# Side-chain replacements at a nanobody–toxin interface

The target is a type II toxin-antitoxin system RelE/ParE family toxin from Methanobrevibacter.

Target sequence: MIIKIYASCPNKIRNESQLNAVLQEILGDSIIEWIYEKDFFKSLKKLDKSVLSQLLKKIKQIFLNPDVGKHLSANRKGQQEVYVADSFRLYYSFCKKENRIEFLEFSHKKHQ

Starting nanobody, numbered sequentially along the chain: QVQLVESGGGSVQAGGSLRLSCAASGNTDDIKQMGWFRQAPGKEREGVAALQTVEKLTYYADSVKGRFTVSLDNAKNTVYLQMNSLKPEDTALYYCAADDRYFRRVTGNPNLYKYWGQGTQVTVSA

This is the structural model for those sequences.
């Protein structure tokens, strides 16, 4: 049963402290370290609740299985991609040696 | 781009104190982590003390806990390292470092810091 995400999701992310608190709540005591780029945070400020809720659910799924994403090549080698809300992509990397996830980018796909 | 300039190094006898300063300039609003690292001759660079600029979280190496204190003056974009009860083993080149990513935990891992100062020498004589 995965009802905690719905009860925890704010209407909007307004600042980094709020994002950090939300991520700490949904990821709890996970042993996987996480970091994020500032552009990842900025992209979340513009999301409505529906997209934000789906993103947070996807992030939790990634922490249960970090290799769930599509492995990318070329300029994004070492990164993975998952879809969110049909139209968005979350890019992240997983360093297995350091047991660490980095949230790189969250963006709307263009003209697809 | 962030530039970091350390100051306050020098020589002191064991049991003494020094205060290091690191002034940041450039895109300082982007800084999320700042800290101090050191490298003694023939050894790898190691984390000493660090803090997160958004939350009051800190990291200290076990070898310096209770003796060293890291602090931040946001108005001056300056991080300090107060070093008390210095030992000869603290002799090293001390570096200021910073990163513009948010980390779940404040880290002493030098590979996770993008910006580095040139270093300031601390020498502790017996």
């Amino acid at each position: 049963m995965i009802i905690k995400i719905y009860a925890s999701c704010p209407n909007k992310i307004r600042n980094e402290s709020q994002l950090n608190a939300v991520l700490q709540e949904i990821l709890g005591d996970s042993i996987i370290e996480w970091i994020y780029e500032k552009d990842f945070f900025k992209s979340l400020k513009k999301l409505d609740k529906s997209v934000l809720s789906q993103l947070l659910k996807k992030i939790k799924q990634i922490f249960l299985n970090p290799d769930v994403g599509k492995h990318l090549s070329a300029n994004r080698k070492g990164q993975q991609e998952v879809y969110v809300a049909d139209s968005f992509r979350l890019y992240y990397s997983f360093c297995k040696k350091e047991n660490r996830i980095e949230f790189l980018e969250f963006s709307h796909k263009k003209h697809q | 781009q962030v530039q970091l300039v350390e100051s306050g190094g020098g020589s002191v006898q064991a049991g003494g104190s020094l205060r290091l300063s690191c002034a940041a300039s450039g895109n300082t609003d982007d800084i999320k982590q700042m800290g101090w690292f050191r490298q003694a001759p023939g050894k790898e660079r190691e984390g000493v003390a660090a803090l997160q600029t958004v939350e009051k979280l800190t990291y200290y190496a076990d070898s310096v806990k209770g003796r060293f204190t890291v602090s931040l003056d946001n108005a001056k974009n300056t991080v300090y390292l107060q070093m008390n009860s210095l030992k000869p083993e603290d002799t090293a080149l001390y570096y200021c470092a910073a990163d513009d990513r948010y980390f779940r935990r404040v880290t002493g891992n030098p590979n996770l810091y993008k910006y580095w100062g040139q270093g300031t020498q601390v020498t502790v004589s017996a």

All structures here are predicted, and every effect comes from comparing computed interfaces rather than from measurement.

## CDR3 and the strands of the target

The variant F103S+R105G shows diminished predicted binding relative to the starting design, which remains the parent. In the parent's CDR3 loop, Phe103 rests against target Ile35, while Arg105 lies along target Glu33 and forms a salt bridge with it. Serine offers little hydrophobic surface and glycine has no side chain, so either replacement could be responsible. The variant cannot be placed reliably on the target, leaving its contacts unknown.

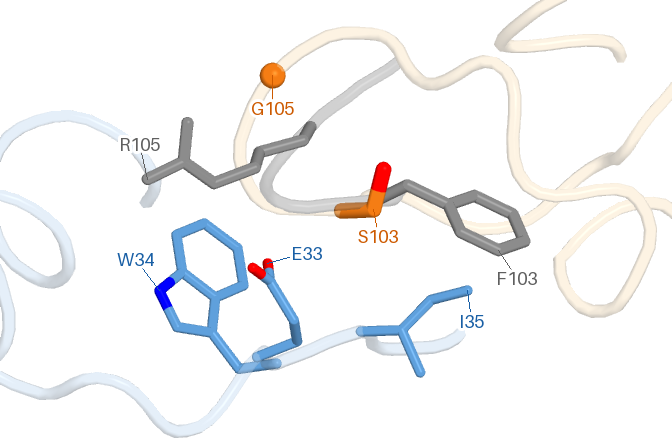
F103S+R105G beside target Glu33, Trp34 and Ile35, with old side chains in gray, new ones in orange and target residues in blue. The close-ups each come from a single predicted structure, whose polar contacts are dashed; some don't hold up in repeat predictions, and the text doesn't count them.

In a word, the prediction for L112R is worse, and by a wide margin. Binder Leu112, further along CDR3, packs against Arg100 on a target strand. No dependable arrangement emerges for the variant, but a positive charge introduced beside a target arginine would plausibly turn a packing contact into a repulsion.

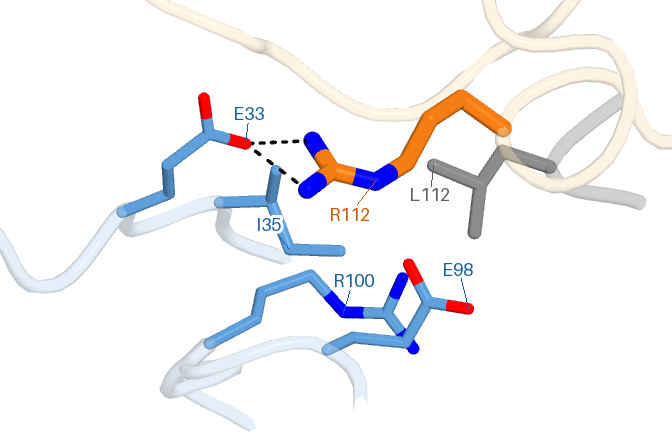
L112R with target Glu33, Ile35, Glu98 and Arg100.

If the binder acquires R104L, the complex is expected to be far less stable. Arg104 of CDR3 hydrogen bonds to the target backbone at Gly28, Ser30 and Ile32, and it meets target Trp34 through both packing and a backbone-to-backbone hydrogen bond. The variant's binding mode is uncertain. Leucine has no side-chain donors to offer the target loop, which probably accounts for the loss.

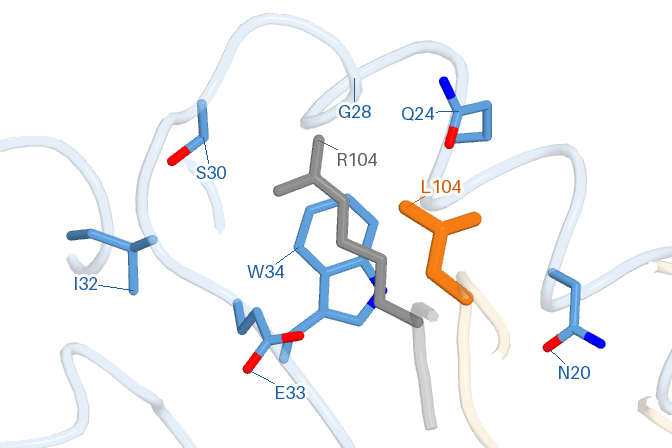
R104L among target Gly28, Ser30, Ile32, Glu33 and Trp34.

The binder with Y102R+R104M is predicted to underperform the parent. Binder Tyr102 sits against Asn20 of a target helix and Trp34 and Tyr36 of the strand, pairing its backbone with that of Tyr36. Arginine brings a charge to this partly aromatic patch, while methionine at 104 lacks the donors that reach the target loop. With simultaneous replacements and no trustworthy model of the complex, their contributions cannot be separated.

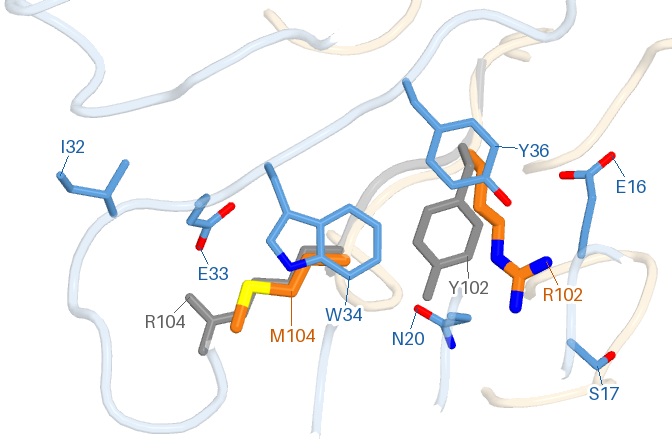
Y102R+R104M near target Asn20, Ile32, Trp34 and Tyr36.

The computed affinity of R101K+Y102F comes out far behind that of the parent. Binder Arg101 lies across target Ile35 and Glu37 and forms a salt bridge with target Glu102. Both replacements are conservative, since lysine keeps the charge and phenylalanine keeps the ring, yet the variant has no well-defined position on the target. This pair alone does not reveal which change matters.

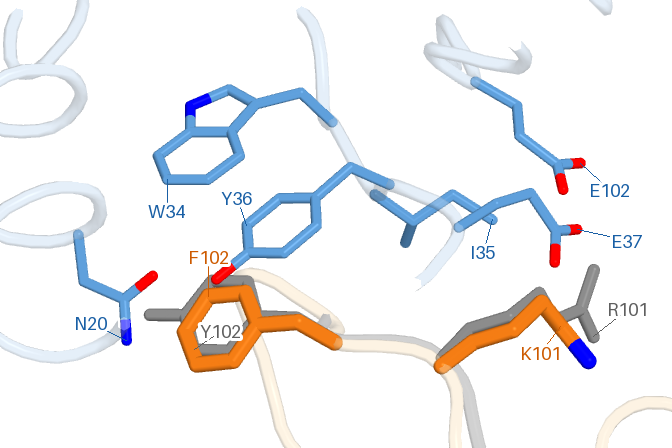
R101K+Y102F with target Asn20, Trp34, Ile35, Tyr36, Glu37 and Glu102.

The likely effect of R101A, as modelled, is that binding gets much weaker. Alanine is too short to cover target Ile35 and Glu37 as the arginine does, and it has no charge to pair with target Glu102. Loss of both packing and the salt bridge is a reasonable inference, although the variant's own contacts are unresolved.

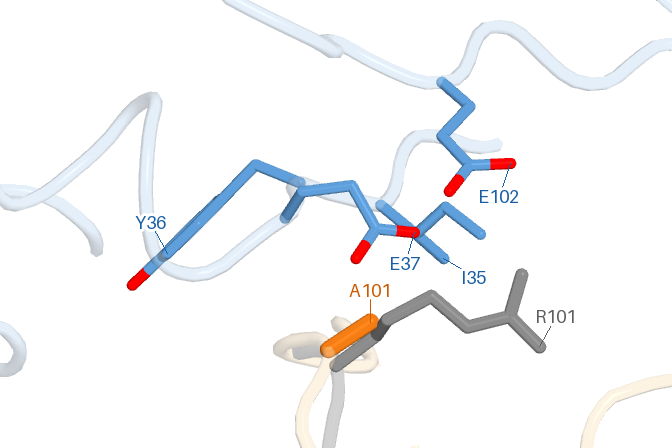
R101A facing target Ile35, Tyr36, Glu37 and Glu102.

In the variant L112Q, predicted binding is sharply diminished. Glutamine is a neutral, polar substitute for the leucine that leans on target Arg100, and again no reliable complex is obtained. Charge repulsion cannot explain both replacements at binder position 112. A more consistent reading is that the nonpolar surface of leucine is itself valuable.

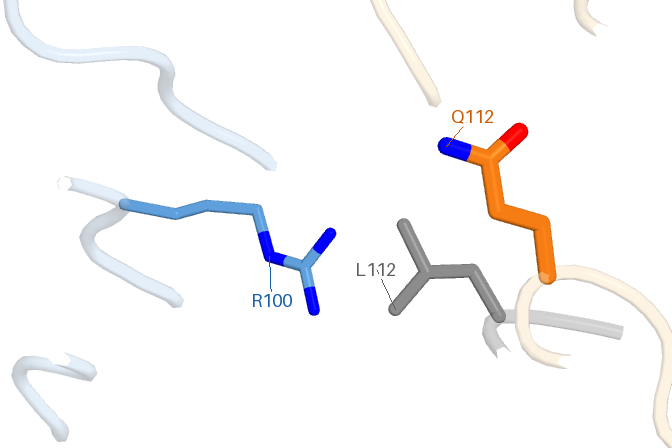
L112Q next to target Arg100.

## The CDR3 segment from 101 to 104

Summed up in a word, the computed effect of Y102F is neutral, and the parent keeps its tyrosine. Phenylalanine reproduces the packing against target Asn20, Trp34 and Tyr36, along with the backbone hydrogen bond to Tyr36. The hydroxyl group thus appears dispensable, which points to the lysine as the liability in R101K+Y102F.

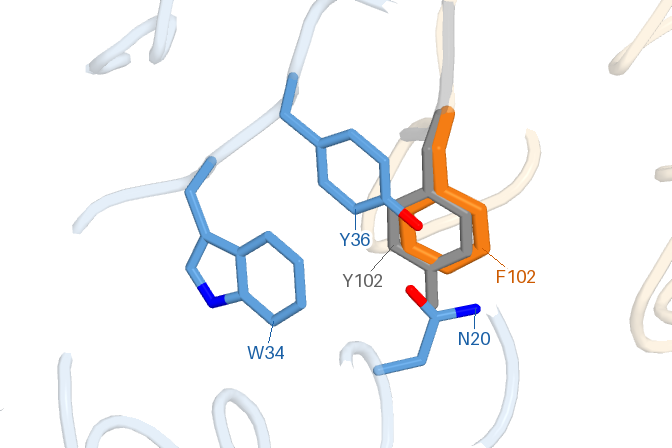
Y102F with target Asn20, Trp34 and Tyr36.

Should the binder acquire R104I, the modelled complex becomes far less stable. Like leucine, isoleucine supplies hydrocarbon where the parent's arginine donates hydrogen bonds to the backbone of target Gly28, Ser30 and Ile32. Its placement is too uncertain to interpret, but the result suggests that hydrophobic bulk near target Trp34 is no substitute for those bonds.

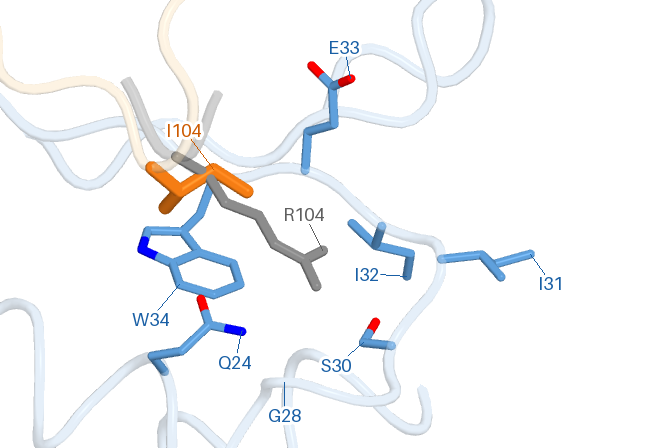
R104I beside target Gln24, Gly28 and the stretch from Ser30 to Trp34.

The binder with R101K alone falls far short of the parent in predicted binding. This replacement is therefore sufficient to explain the loss in R101K+Y102F. Lysine could in principle pair with target Glu102, but no convincing bound arrangement is found. The longer reach and flat guanidinium group of arginine may be needed to make that bridge while covering target Ile35 and Glu37.

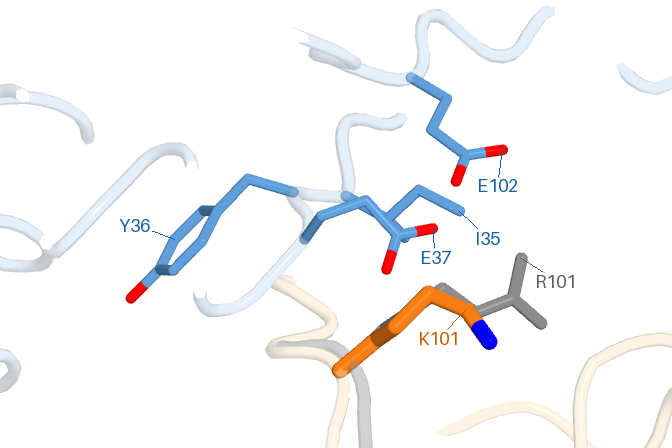
R101K near target Ile35, Tyr36, Glu37 and Glu102.

Set against the parent, the predicted affinity of R101W comes out far behind. Tryptophan has a broad, flat face that might lie on target Ile35, but it is rigid and cannot form a salt bridge with target Glu102. The variant's geometry remains unsettled. Together with the lysine result, this suggests that neither charge nor a planar group is enough alone.

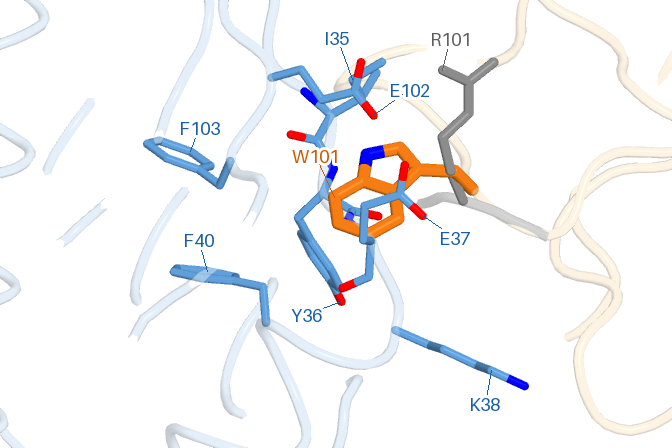
The R101W variant laid onto the parent's pose, with target residues including Ile35, Glu37, Phe40 and Glu102.

The expected effect of Y102D is that binding gets much weaker. Aspartate gives up the ring that meets target Asn20, Trp34 and Tyr36, and no credible complex shows what takes the place of those contacts. A short, charged side chain is costly to shield from water, and the acidic target residues Glu16 and Glu37 may add repulsion.

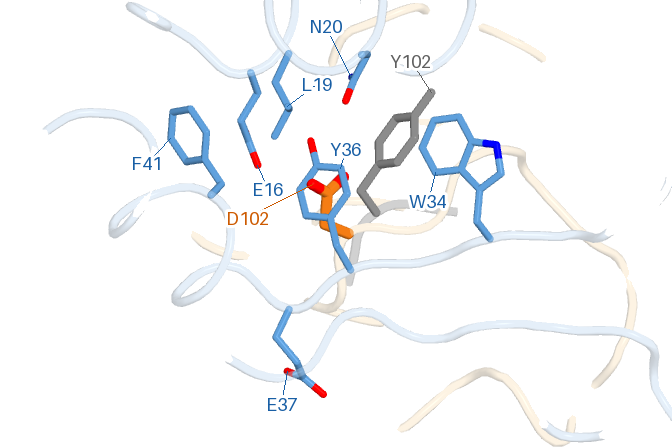
The Y102D variant superimposed on the parent's pose, with target residues including Glu16, Asn20, Trp34, Tyr36 and Glu37.

With R101H+F103L, computed binding to the target is greatly diminished. Histidine is shorter than arginine and mostly uncharged, making it a poor partner for target Glu102, while leucine offers target Ile35 a smaller surface than phenylalanine does. The new contacts cannot be established. Earlier results at binder position 101 make histidine a plausible cause, so little can be concluded about leucine at 103.

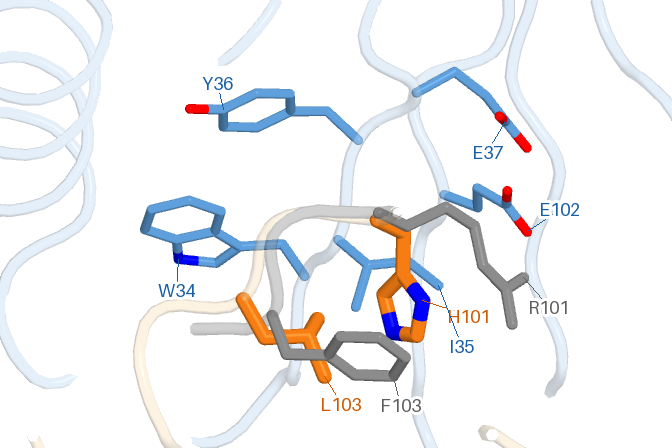
The R101H+F103L variant overlaid on the parent's pose, with target Trp34 through Glu37 and Glu102.

The word for Y102Q is better: predicted binding improves, and this variant becomes the parent. Glutamine retains the packing against target Asn20 and Tyr36 and the backbone hydrogen bond to Tyr36, while the contact with target Trp34 drops away. These contacts do not explain the gain. A flexible, neutral amide may simply suit this partly polar site, without the penalty that the charge of aspartate would bring.

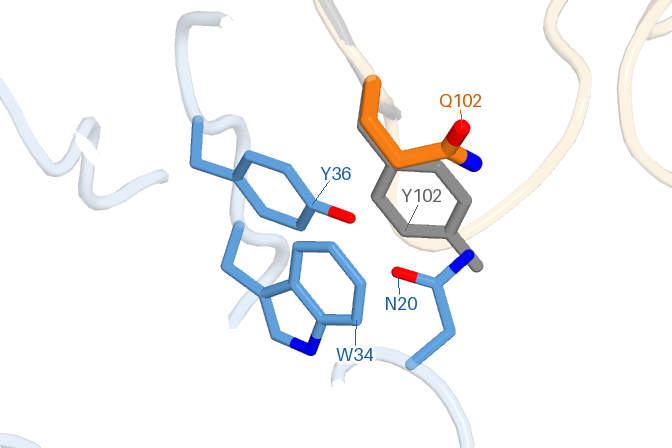
Y102Q beside target Asn20, Trp34 and Tyr36.

## CDR2 and CDR3 along the target helix and strand

Assuming the new parent acquires E55Q+R105Y, the complex is predicted to be about as stable as before, and neither replacement is carried forward. In CDR2, Glu55 hydrogen bonds to target Asn20, and glutamine keeps that bond while adding packing. Tyrosine at binder position 105 exchanges the salt bridge to target Glu33 for a packing contact. Binder Arg104 also gains a hydrogen bond to target Gln24 and touches target Leu27. These gains may offset the lost bridge, or each change may matter little.

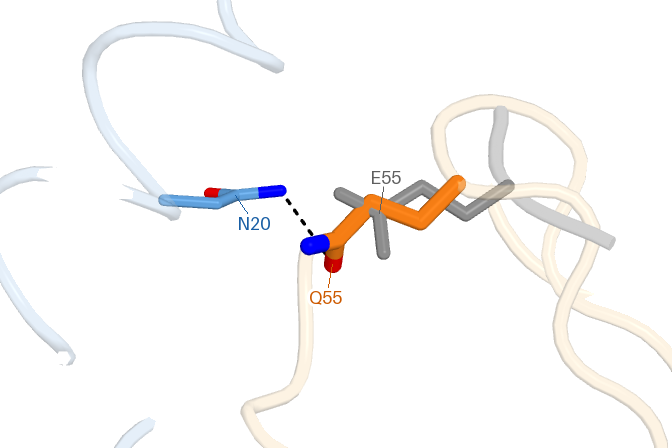
The E55Q replacement next to target Asn20.

The binder with E55Y+Q102W underperforms the parent in modelled binding and is set aside. Tyrosine at 55 hydrogen bonds to target Ser17 instead of Asn20. Tryptophan at 102 preserves the packing and backbone bond with target Tyr36, but leaves Asn20 to pack against and hydrogen bond with target Glu16. Binder Lys32 meanwhile loses its salt bridge to Glu16, although binder Arg104 picks up target Leu27. The lost bridge and Asn20 contacts may outweigh the additions, but neither replacement is isolated as the cause.

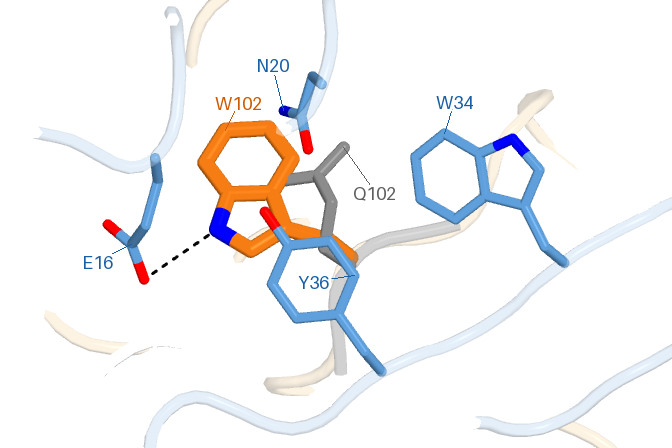
The Q102W replacement with target Glu16, Asn20, Trp34 and Tyr36.

The predicted affinity of V54I+L57S comes out far ahead of the parent's, and both CDR2 replacements are carried forward. Binder Val54 only grazes Glu16 and Ser17 on the target helix, whereas isoleucine, larger by one carbon, packs against both. Neither leucine nor serine at 57 makes a persistent contact with the target. Closer packing at 54 is the visible change, but the replacements are not tested separately, and Ser57 could contribute indirectly through the shape of the loop.

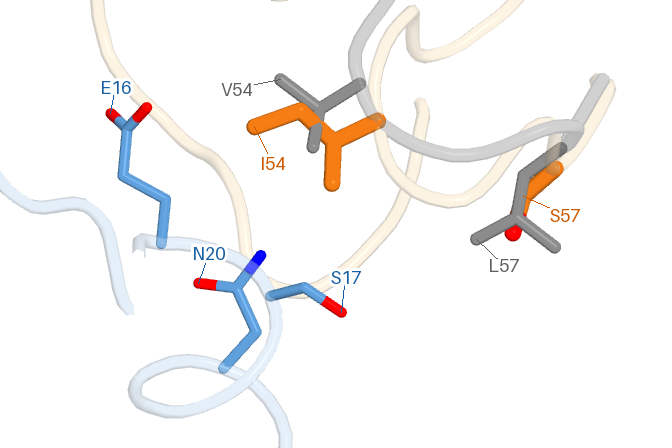
V54I+L57S with target Glu16, Ser17 and Asn20.

The computed effect of R104V on this parent is that binding gets much weaker, so arginine stays. Here binder Arg104 packs against target Leu27 and Trp34 and hydrogen bonds to the backbone of target Ser30 and Ile32. Valine keeps the packing and backbone pairing with Trp34 and touches target Glu33, but loses Leu27 and the bonds to the loop. Binder Gln102 also loses a contact with Trp34 that it had regained in this parent. Backbone pairing thus seems insufficient without the long, hydrogen-bonding side chain.

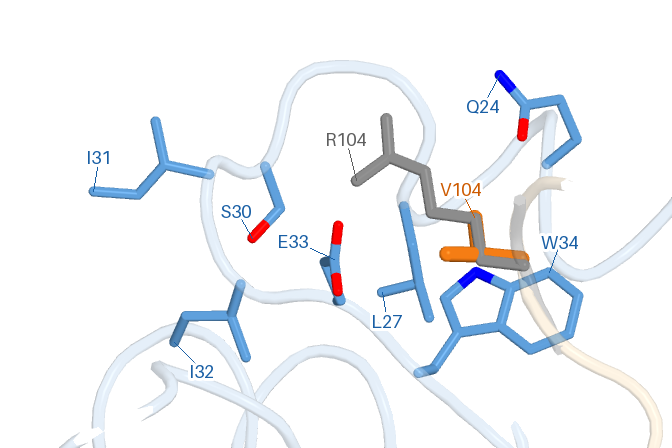
R104V among target Gln24, Leu27 and the stretch from Ser30 to Trp34.

## The interface as a whole

The best design overall carries V54I+L57S+Y102Q. Its interface is modelled with confidence, and its predicted binding is far better than that of the starting nanobody.

Final sequence: QVQLVESGGGSVQAGGSLRLSCAASGNTDDIKQMGWFRQAPGKEREGVAALQTIEKSTYYADSVKGRFTVSLDNAKNTVYLQMNSLKPEDTALYYCAADDRQFRRVTGNPNLYKYWGQGTQVTVSA

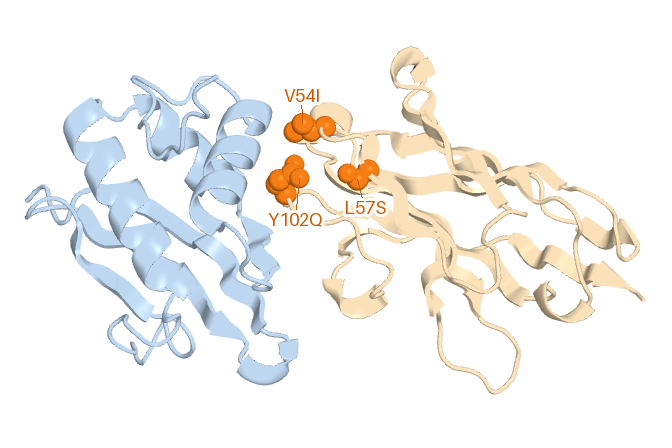
The whole final complex, with the target in pale blue, the binder in pale orange and the side chains of V54I+L57S+Y102Q as orange spheres.

The predictions favor a binder whose CDR3 pairs its backbone with target Trp34 and Tyr36 and holds that pairing between arginines. Binder Arg101 reaches target Glu102, and Arg104 bonds to the target backbone at Ser30 and Ile32. Every single replacement tried at either position brings a large predicted loss, even lysine at 101. Binder Leu112 appears similarly important against target Arg100, where neither arginine nor glutamine can stand in for it.

Binder position 102 allows more freedom: glutamine is favored, tyrosine and phenylalanine are about equivalent, and aspartate is strongly disfavored. In CDR2, the predictions prefer Ile54 against the target helix, accompanied by Ser57. Binder Phe103 on target Ile35, Glu55 on target Asn20 and Arg105 on target Glu33 are reasonable to retain, though none is varied alone and E55Q+R105Y is tolerated. The salt bridges from binder Asp30 and Lys32 to target Lys38 and Glu16 are present in the final design but are not directly tested.

The changes to avoid, on these predictions, are shortening or neutralizing the arginines at 101 and 104, making position 112 polar, placing a short acidic residue at 102, and introducing bulky aromatics at 55 and 102 together.